# Mutations in a minibinder against phosphopantetheine adenylyltransferase

Target, phosphopantetheine adenylyltransferase: MSKKAIYPGTFDPFTNGHLDVLERALNIFEHVDVVLAENSQKQTLFSVEERFDMVREVVRDLPNVSVDVLREGLLADYARQAGASAIVRGVRQVKDFEYEFQMSLLNRHLYPEVTTVFLMPNVKYTYVASTIIREVSMLGGDVSKFVHPYVLDQLSRKRAERRAH

Starting minibinder, 90 residues: MRRVIVTVRRVAGIPERLVMIYDDDDPDGRLPAVIAVSNTKGLAERIRAARTQRELFDVLIEADQQPPSAADQDTSGDRILATVRLRLRN

Predicted starting complex, target first:
């Protein structure tokens, strides 16, 4: 059996909830490839390079994790080329699951050998969407409980840049 | 050893079977892992034979790679098709 999973996301920024899902996936798969989607149609707070650097720093001490960028093309094609047997999706609530399940059917159509595994965060931790973290941080709110210290520094730096303009 | 409960479910209108895995030993009530599989023939027996979490997911991924059996094509009504309680080594 293949022992590799793909963990795709925008990760704008990578959060403690994302890390929880990744660590759970590492209990299932021997290797997890974290794949940043370059979504050219949506505005992001951080560039893909900034997001890549943040994820790499957060996971640098985790064995069997790699980080890559998907700049163009389909996730299913990426997964096939990487020899992955699974795509991991983090799901917080039932509404998110329905959308993610529909996407998994498309990925199966394109790459029938891939399976989607849905992992939910531990309920004892507040899983807060990246959107909320971005909004609260840019207003000067304290999001230190939800992100790695390196990510927190990057949020603070981004806020300072925006205030200077 | 961790105790897990695995359910195999048919959900109305969904062309695949949903497998939900609950960790019975998680006192914080972690939500299940969910995986869709296309073939459930003989699946409960293979699930019962798994001894580690990795073995369990290998079984489930292999089941998803099989073409649907005739029984797996039925999307009428919600039904729990199997419930398996396991002890898994860490």
């Amino acid at each position: 059996m293949s022992k590799k999973a793909i963990y795709p996301g925008t990760f704008d920024p990578f959060t403690n909830g994302h890390l929880d899902v990744l660590e759970r996936a590492l209990n299932i798969f021997e290797h997890v490839d974290v794949v940043l989607a370059e979504n050219s149609q949506k505005q992001t707070l951080f560039s893909v390079e900034e997001r890549f650097d943040m994820v790499r720093e957060v996971v640098r001490d985790l064995p069997n994790v790699s980080v890559d960028v998907l700049r163009e093309g389909l996730l299913a094609d990426y997964a096939r080329q990487a020899g992955a047997s699974a795509i991991v999706r983090g799901v917080r609530q039932v509404k998110d699951f329905e959308y993610e399940f529909q996407m998994s059917l498309l990925n199966r159509h394109l790459y029938p050998e891939v399976t989607t595994v849905f992992l939910m965060p531990n309920v004892k931790y507040t899983y807060v969407a990246s959107t909320i973290i971005r909004e609260v941080s840019m207003l000067g709110g304290d999001v230190s409980k939800f992100v790695h210290p390196y990510v927190l520094d990057q949020l603070s730096r981004k806020r300072a840049e925006r205030r200077a303009h | 050893m961790r105790r897990v409960i695995v359910t195999v479910r048919r959900v109305a209108g969904i062309p695949e079977r949903l497998v939900m895995i609950y960790d019975d030993d998680d006192p914080d009530g972690r939500l299940p892992a969910v995986i869709a599989v296309s073939n459930t023939k003989g699946l409960a027996e293979r699930i019962r034979a798994a001894r580690t979490q990795r073995e369990l997911f290998d079984v489930l991924i292999e089941a998803d790679q099989q073409p649907p059996s005739a029984a797996d094509q039925d999307t009428s009504g919600d039904r729990i098709l199997a419930t398996v309680r396991l002890r898994l080594r860490n």

The site centered on a target strand running from Thr115 to Met120. Around it, target helices presented Arg24, Ile28, Phe97, Phe101, Leu105 and Arg108. All structures and binding outcomes here were computed, so they are plausible estimates rather than measurements.

Each candidate was built on and compared with the parent, the best design up to that point. Below, residues belong to the binder unless identified as the target's.

## Serine at 34, tyrosine at 35

The first candidate had serine in place of Val34 and tyrosine in place of Ile35, both in strand 3. Their original contacts were unknown because the starting design could not be placed reliably on the target. The pair was a predicted loss for binding. Its placement was also uncertain, leaving no contacts to explain the result, and it was dropped.

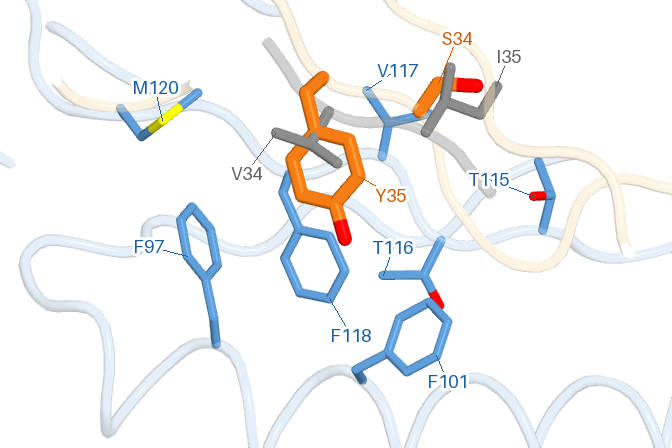
Ser34 and Tyr35 near target Phe97, Val117 and Phe118, with old side chains gray, new ones orange and target residues blue. Here and below, any dashes link polar atoms that lie close in one sampled model; only those that persist from model to model count as bonds in the text.

## Leucine at 32, valine at 35

Strand 3 of the starting design next received leucine in place of Pro32 and valine in place of Ile35. One would expect this variant to bind far more tightly than the parent.

A defined pose emerged, with the Leu32 backbone hydrogen-bonded to target Arg24 and to the backbone of target Met120, and Val35 resting against target Val117. Proline lacks an amide hydrogen, so replacing it probably allowed the strands to pair, although Val35 may have contributed. This became the parent.

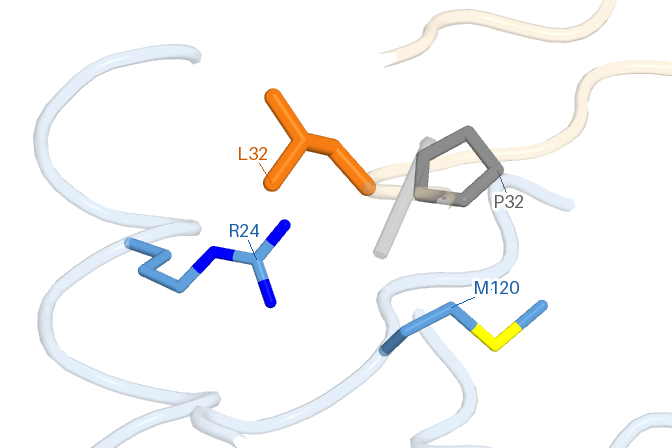
Leucine in place of Pro32, beside target Arg24 and Met120.

## Glutamate at 11, arginine at 49

Glutamate in place of Val11 and arginine in place of Ala49 altered a loop and helix 1, at positions without lasting target contact. In a word, the prediction was neutral. Neither new side chain engaged the target, which probably explained the tolerance. The parent was kept.

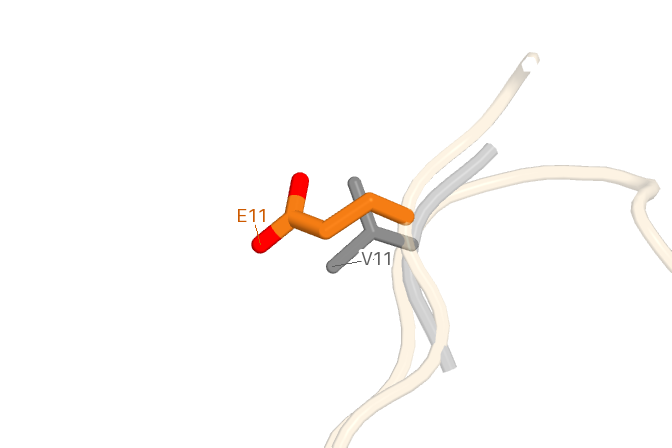
Glutamate in place of Val11, with no target residue near enough to draw.

## Methionine at 32, serine at 35

Methionine went in place of Leu32, whose backbone bonded to target Arg24 and Met120, and serine in place of Val35, which lay against target Val117. Predicted affinity sank far below that of the parent, which was retained.

Met32 kept the bond to target Met120 but lost the one to target Arg24, and Ser35 only grazed the target strand. Serine is small, polar and less suited to strands than valine, a likely cost, though either mutation could have been responsible.

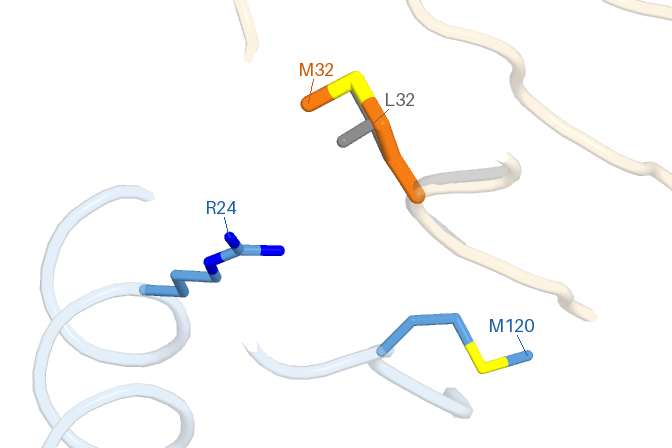
Methionine in place of Leu32, beside target Arg24 and Met120.

## Valine at 30, arginine at 64

This candidate had valine in place of Arg30 and arginine in place of Asp64. Arg30, in a loop, had bonded to the backbone of target Pro121 and touched target Val123. Asp64, in helix 2, had formed a salt bridge with target Arg108 and a hydrogen bond with target Thr115. The computed consequence was much weaker binding, so the parent stayed.

Val30 made no lasting contact. Arg64 reached the backbone of target Pro112 but brought positive charge against target Arg108. Lost loop contacts and repulsion were both plausible causes.

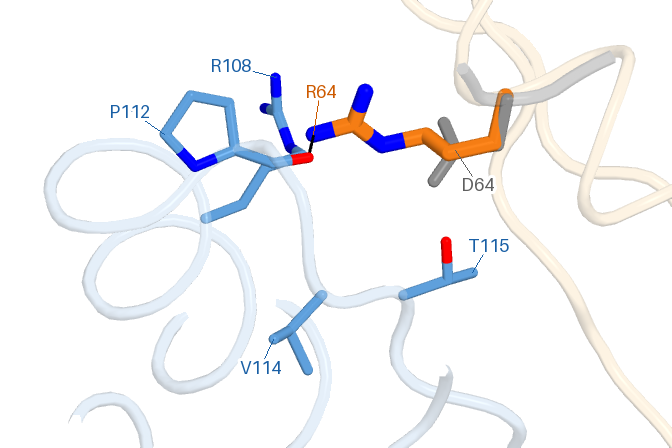
Arginine in place of Asp64, among target Arg108, Pro112 and Thr115.

## Glutamate at 33, leucine at 54

Glutamate came in place of Ala33, which skimmed target residues 118 to 120, and leucine in place of Arg54, which bonded from helix 2 to the backbone of target Ile28. Checked in silico, the pair looked like a severe downgrade and was discarded. No reliable pose remained, so a charge crowded against the target strand and a lost helix anchor were only possible explanations.

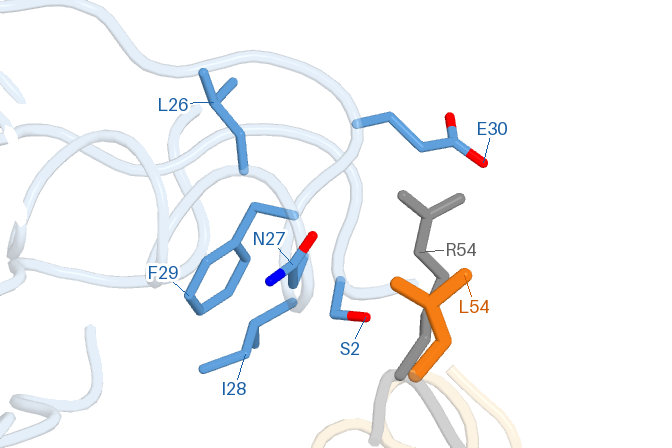
Leucine in place of Arg54, near target Ile28, Phe29 and Glu30.

## Isoleucine at 34, asparagine at 64

Isoleucine in place of Val34 accompanied asparagine in place of Asp64, the salt-bridge partner of target Arg108. Val34 had touched target Phe97 and Phe118 and paired with the latter's backbone. The mutations were a predicted gain for binding and were carried forward.

Ile34 kept those contacts, perhaps filling the space by the aromatic rings more fully. Asn64 hydrogen-bonded to target Arg108 and Thr115. The salt bridges from both Asp64 and Glu16 to target Arg108 disappeared, suggesting that this arginine did not require a charged partner.

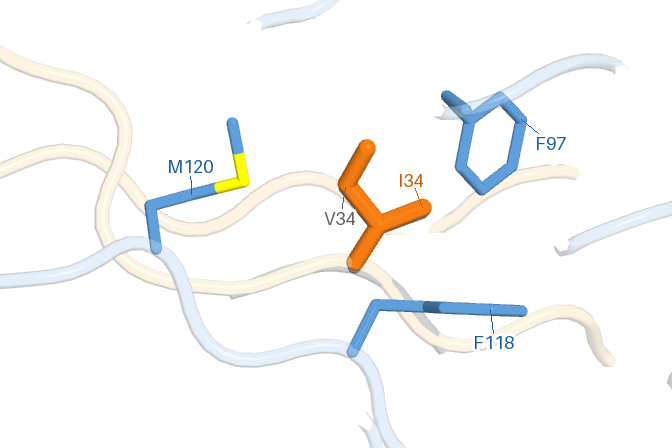
Isoleucine in place of Val34, beside target Phe97, Phe118 and Met120.

## Asparagine at 38, leucine at 58

Asparagine went in place of Ser38, a loop residue brushing target Arg108, and leucine in place of Asp58, which met target Lys3 from helix 2. One would expect weaker binding from this variant, and it was set aside. Asn38 gained a hydrogen bond to target Arg108, while Leu58 shifted to target Met1. Removing an acid near the target's lysine may have outweighed the new bond.

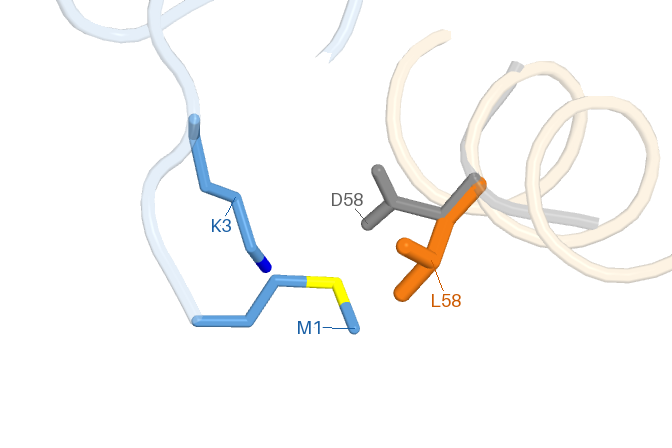
Leucine in place of Asp58, with target Met1 and Lys3.

## Leucine at 36, lysine at 54

Next came leucine in place of Ala36 and lysine in place of Arg54. Ala36 had lightly touched target Phe101 and Thr115, while Arg54 had contacted target Ile28 and Glu30. The one-word forecast for binding was worse, and the parent stood.

Leu36 leaned on target Phe101, but Leu18 lost contact with target Phe97. Lys54 bonded to the backbone of target Phe29 instead of target Ile28. Added bulk or the shifted bond may have disturbed the fit.

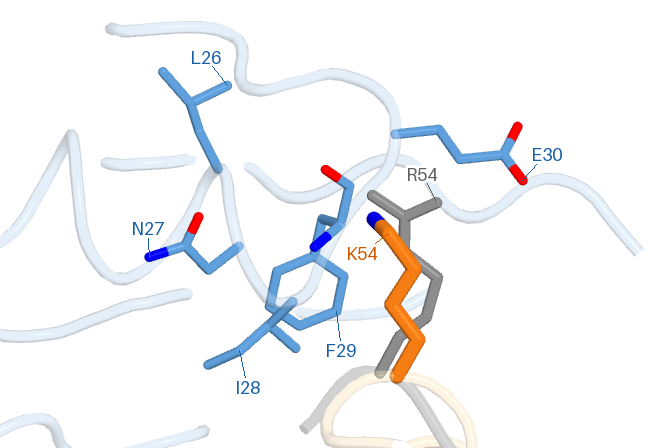
Lysine in place of Arg54, near target Ile28, Phe29 and Glu30.

## Leucine at 61, aspartate at 64

Helix 2 received leucine in place of Ile61, which touched target Phe29 and Thr115, and aspartate in place of Asn64, which bonded to target Arg108 and Thr115. Modelled affinity stayed about level, so neither was adopted. Leu61 exchanged target Phe29 for target Ser85, Asp64 restored its salt bridge, and Gln65 gained contacts with target Glu113 and Thr115. These changes may have been minor or may have offset each other.

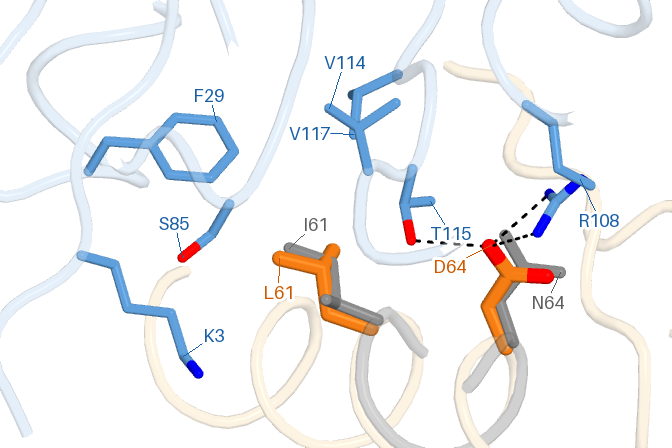
Leu61 and Asp64 in place of Ile61 and Asn64, near target Phe29, Ser85, Arg108 and Thr115.

## Leucine at 35, glutamate at 58

Leucine in place of Val35 and glutamate in place of Asp58 lengthened the side chains facing target Val117 and Lys3, respectively. As for the predicted consequences, binding held, and the parent remained. Leu35 reached both Thr115 and Val117 of the target, and Glu58 moved to target Met1. Preserving hydrophobicity at one position and charge at the other apparently sufficed.

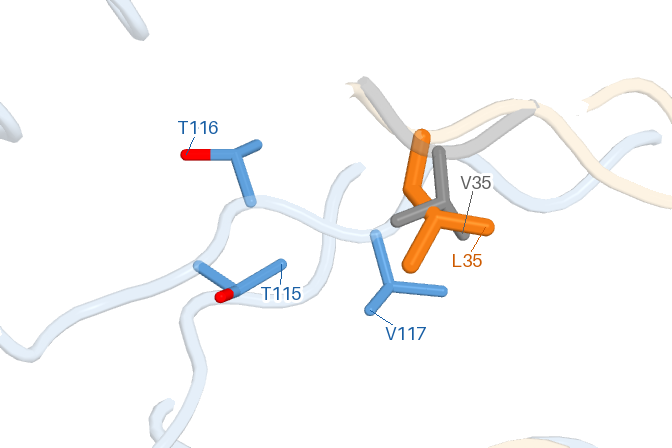
Leucine in place of Val35, alongside target Thr115, Thr116 and Val117.

## Valine at 34, serine at 64

Valine went in place of Ile34, next to target Phe97 and Phe118, and serine in place of Asn64, next to target Arg108 and Thr115. In silico, this looked like a downgrade, and it was not kept.

Val34 retained the same partners with less bulk. Ser64 still bonded to target Thr115 but held target Arg108 only through its own backbone. Elsewhere, Glu16 regained its salt bridge and Arg54 left target Glu30. Looser packing or poorer hydrogen bonding could have explained the decline.

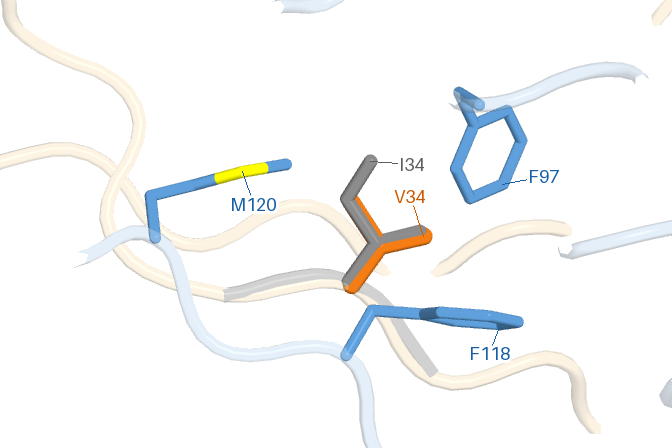
Valine in place of Ile34, beside target Phe97, Phe118 and Met120.

## Aspartate at 77, arginine at 83

Aspartate in place of Gly77 and arginine in place of Thr83 changed a loop and strand 4, where neither residue steadily touched the target. The pair was predicted to be binding-neutral and was left behind. Both new residues stayed off the interface. Glu16 gained a salt bridge to target Arg108 and Leu32 lost its bond to target Arg24, with no evident net effect.

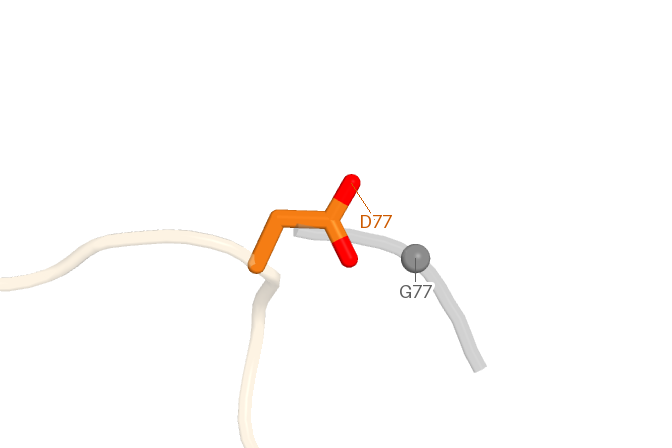
Aspartate in place of Gly77, with the old binder overlaid on the new pose and no target residue near enough to draw.

## Arginine at 16, threonine at 38

Two loops changed, with arginine in place of Glu16 and threonine in place of Ser38. Glu16 had grazed target Phe101 and Leu105, and Ser38 had grazed target Arg108. One would expect this variant to bind more tightly, and it became the parent.

Arg16 lay against target Phe101 and Leu105, while Thr38 remained marginal. Arginine's long chain and flat tip can cover hydrophobic surfaces, which may have outweighed repulsion from nearby target Arg108. Its effect was not separated from that of Thr38.

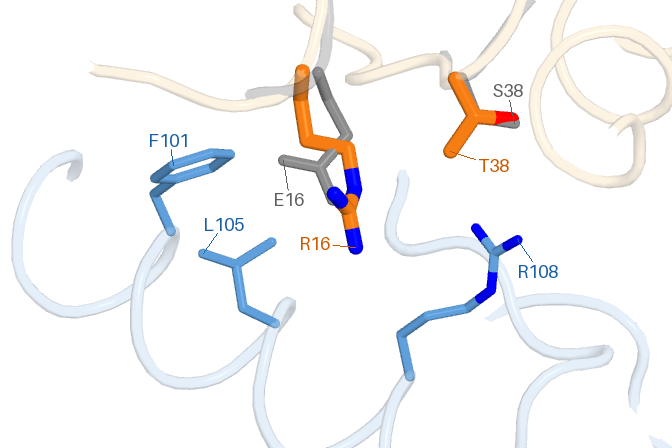
Arg16 and Thr38 in place of Glu16 and Ser38, near target Phe101, Leu105 and Arg108.

## Valine at 34, methionine at 57

Valine came in place of Ile34, which now touched target Phe97, Phe118 and Met120, and methionine in place of Phe57, which met target Ile28 and Val117 from helix 2. Put briefly, predicted binding was far worse, and the parent was kept.

Val34 no longer reached target Met120. Met57 kept its partners, but a flexible chain may have covered them less well than a ring. Both mutations plausibly thinned the hydrophobic interface.

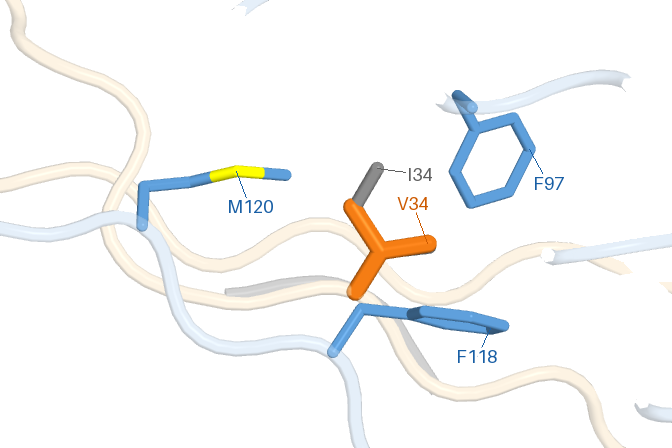
Valine in place of Ile34, with target Phe97, Phe118 and Met120.

## Tyrosine at 16, glutamate at 53

Tyrosine went in place of Arg16, which covered target Phe101 and Leu105, and glutamate in place of Gln53, which brushed target Asn27 and Ile28 from helix 2. Computed affinity fell below the parent's, and the pair was dropped.

Tyr16 touched target Leu105 and hydrogen-bonded to target Arg108, leaving target Phe101 to Leu18. Glu53 stayed peripheral. The contacts did not clearly explain the loss, since like-charge encounters actually eased.

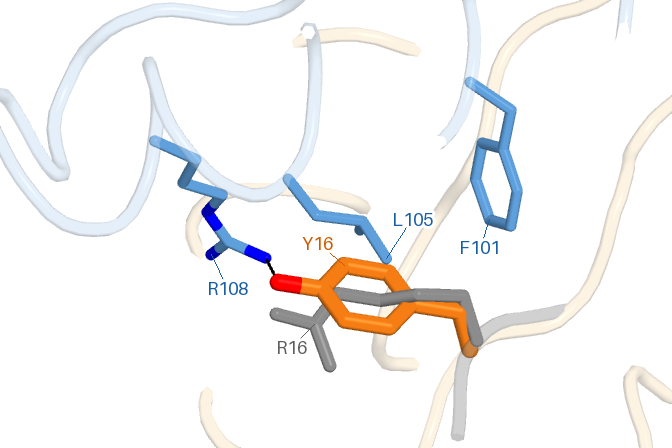
Tyrosine in place of Arg16, near target Phe101, Leu105 and Arg108.

## The best design

The top-ranked sequence was: MRRVIVTVRRVAGIPRRLVMIYDDDDPDGRLLAIVAVTNTKGLAERIRAARTQRELFDVLIEANQQPPSAADQDTSGDRILATVRLRLRN

It differed from the start by Arg16, Leu32, Ile34, Val35, Thr38 and Asn64, had a confidently modelled interface, and was predicted to bind far better.

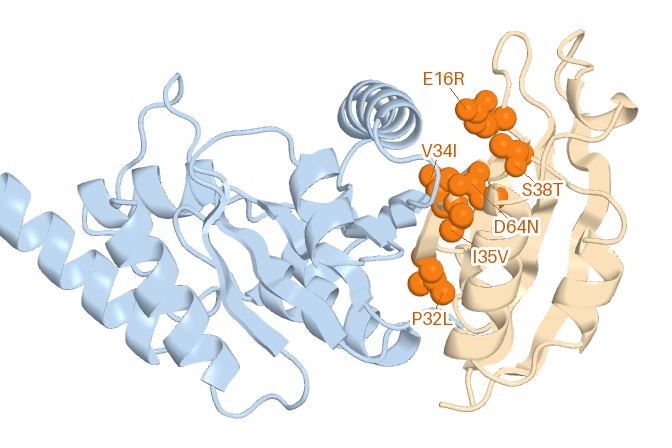
The final complex, with the target pale blue, the binder pale orange and side chains that differ from the start as orange spheres.

## What this target wants from a binder

Because mutations came in pairs, preferences at single positions remained inferences. The predictions favored a binder strand paired with the target's, using the backbones of positions 32 and 34 to meet target Met120 and Phe118. Leucine suited 32, isoleucine suited the aromatic patch beside 34, and valine or leucine suited 35, over target Val117. Positions 33 and 36 stayed alanine.

Along helix 2, they favored arginine at 54, phenylalanine at 57, an acid at 58, a branched hydrophobic residue at 61, and asparagine or aspartate at 64 to engage target Arg108 and Thr115. In the loops, Arg16 covered target Phe101 and Leu105, and Arg30 bonded to the target backbone at Met120 and Pro121.

The predictions disfavored candidates with proline at 32, glutamate at 33, serine at 34 or 35, arginine at 64, or less bulk at 34 and 57, as well as those that gave up Arg30 or Arg54. Mutations away from the interface made little difference, and an added hydrogen bond or salt bridge did not guarantee better predicted binding.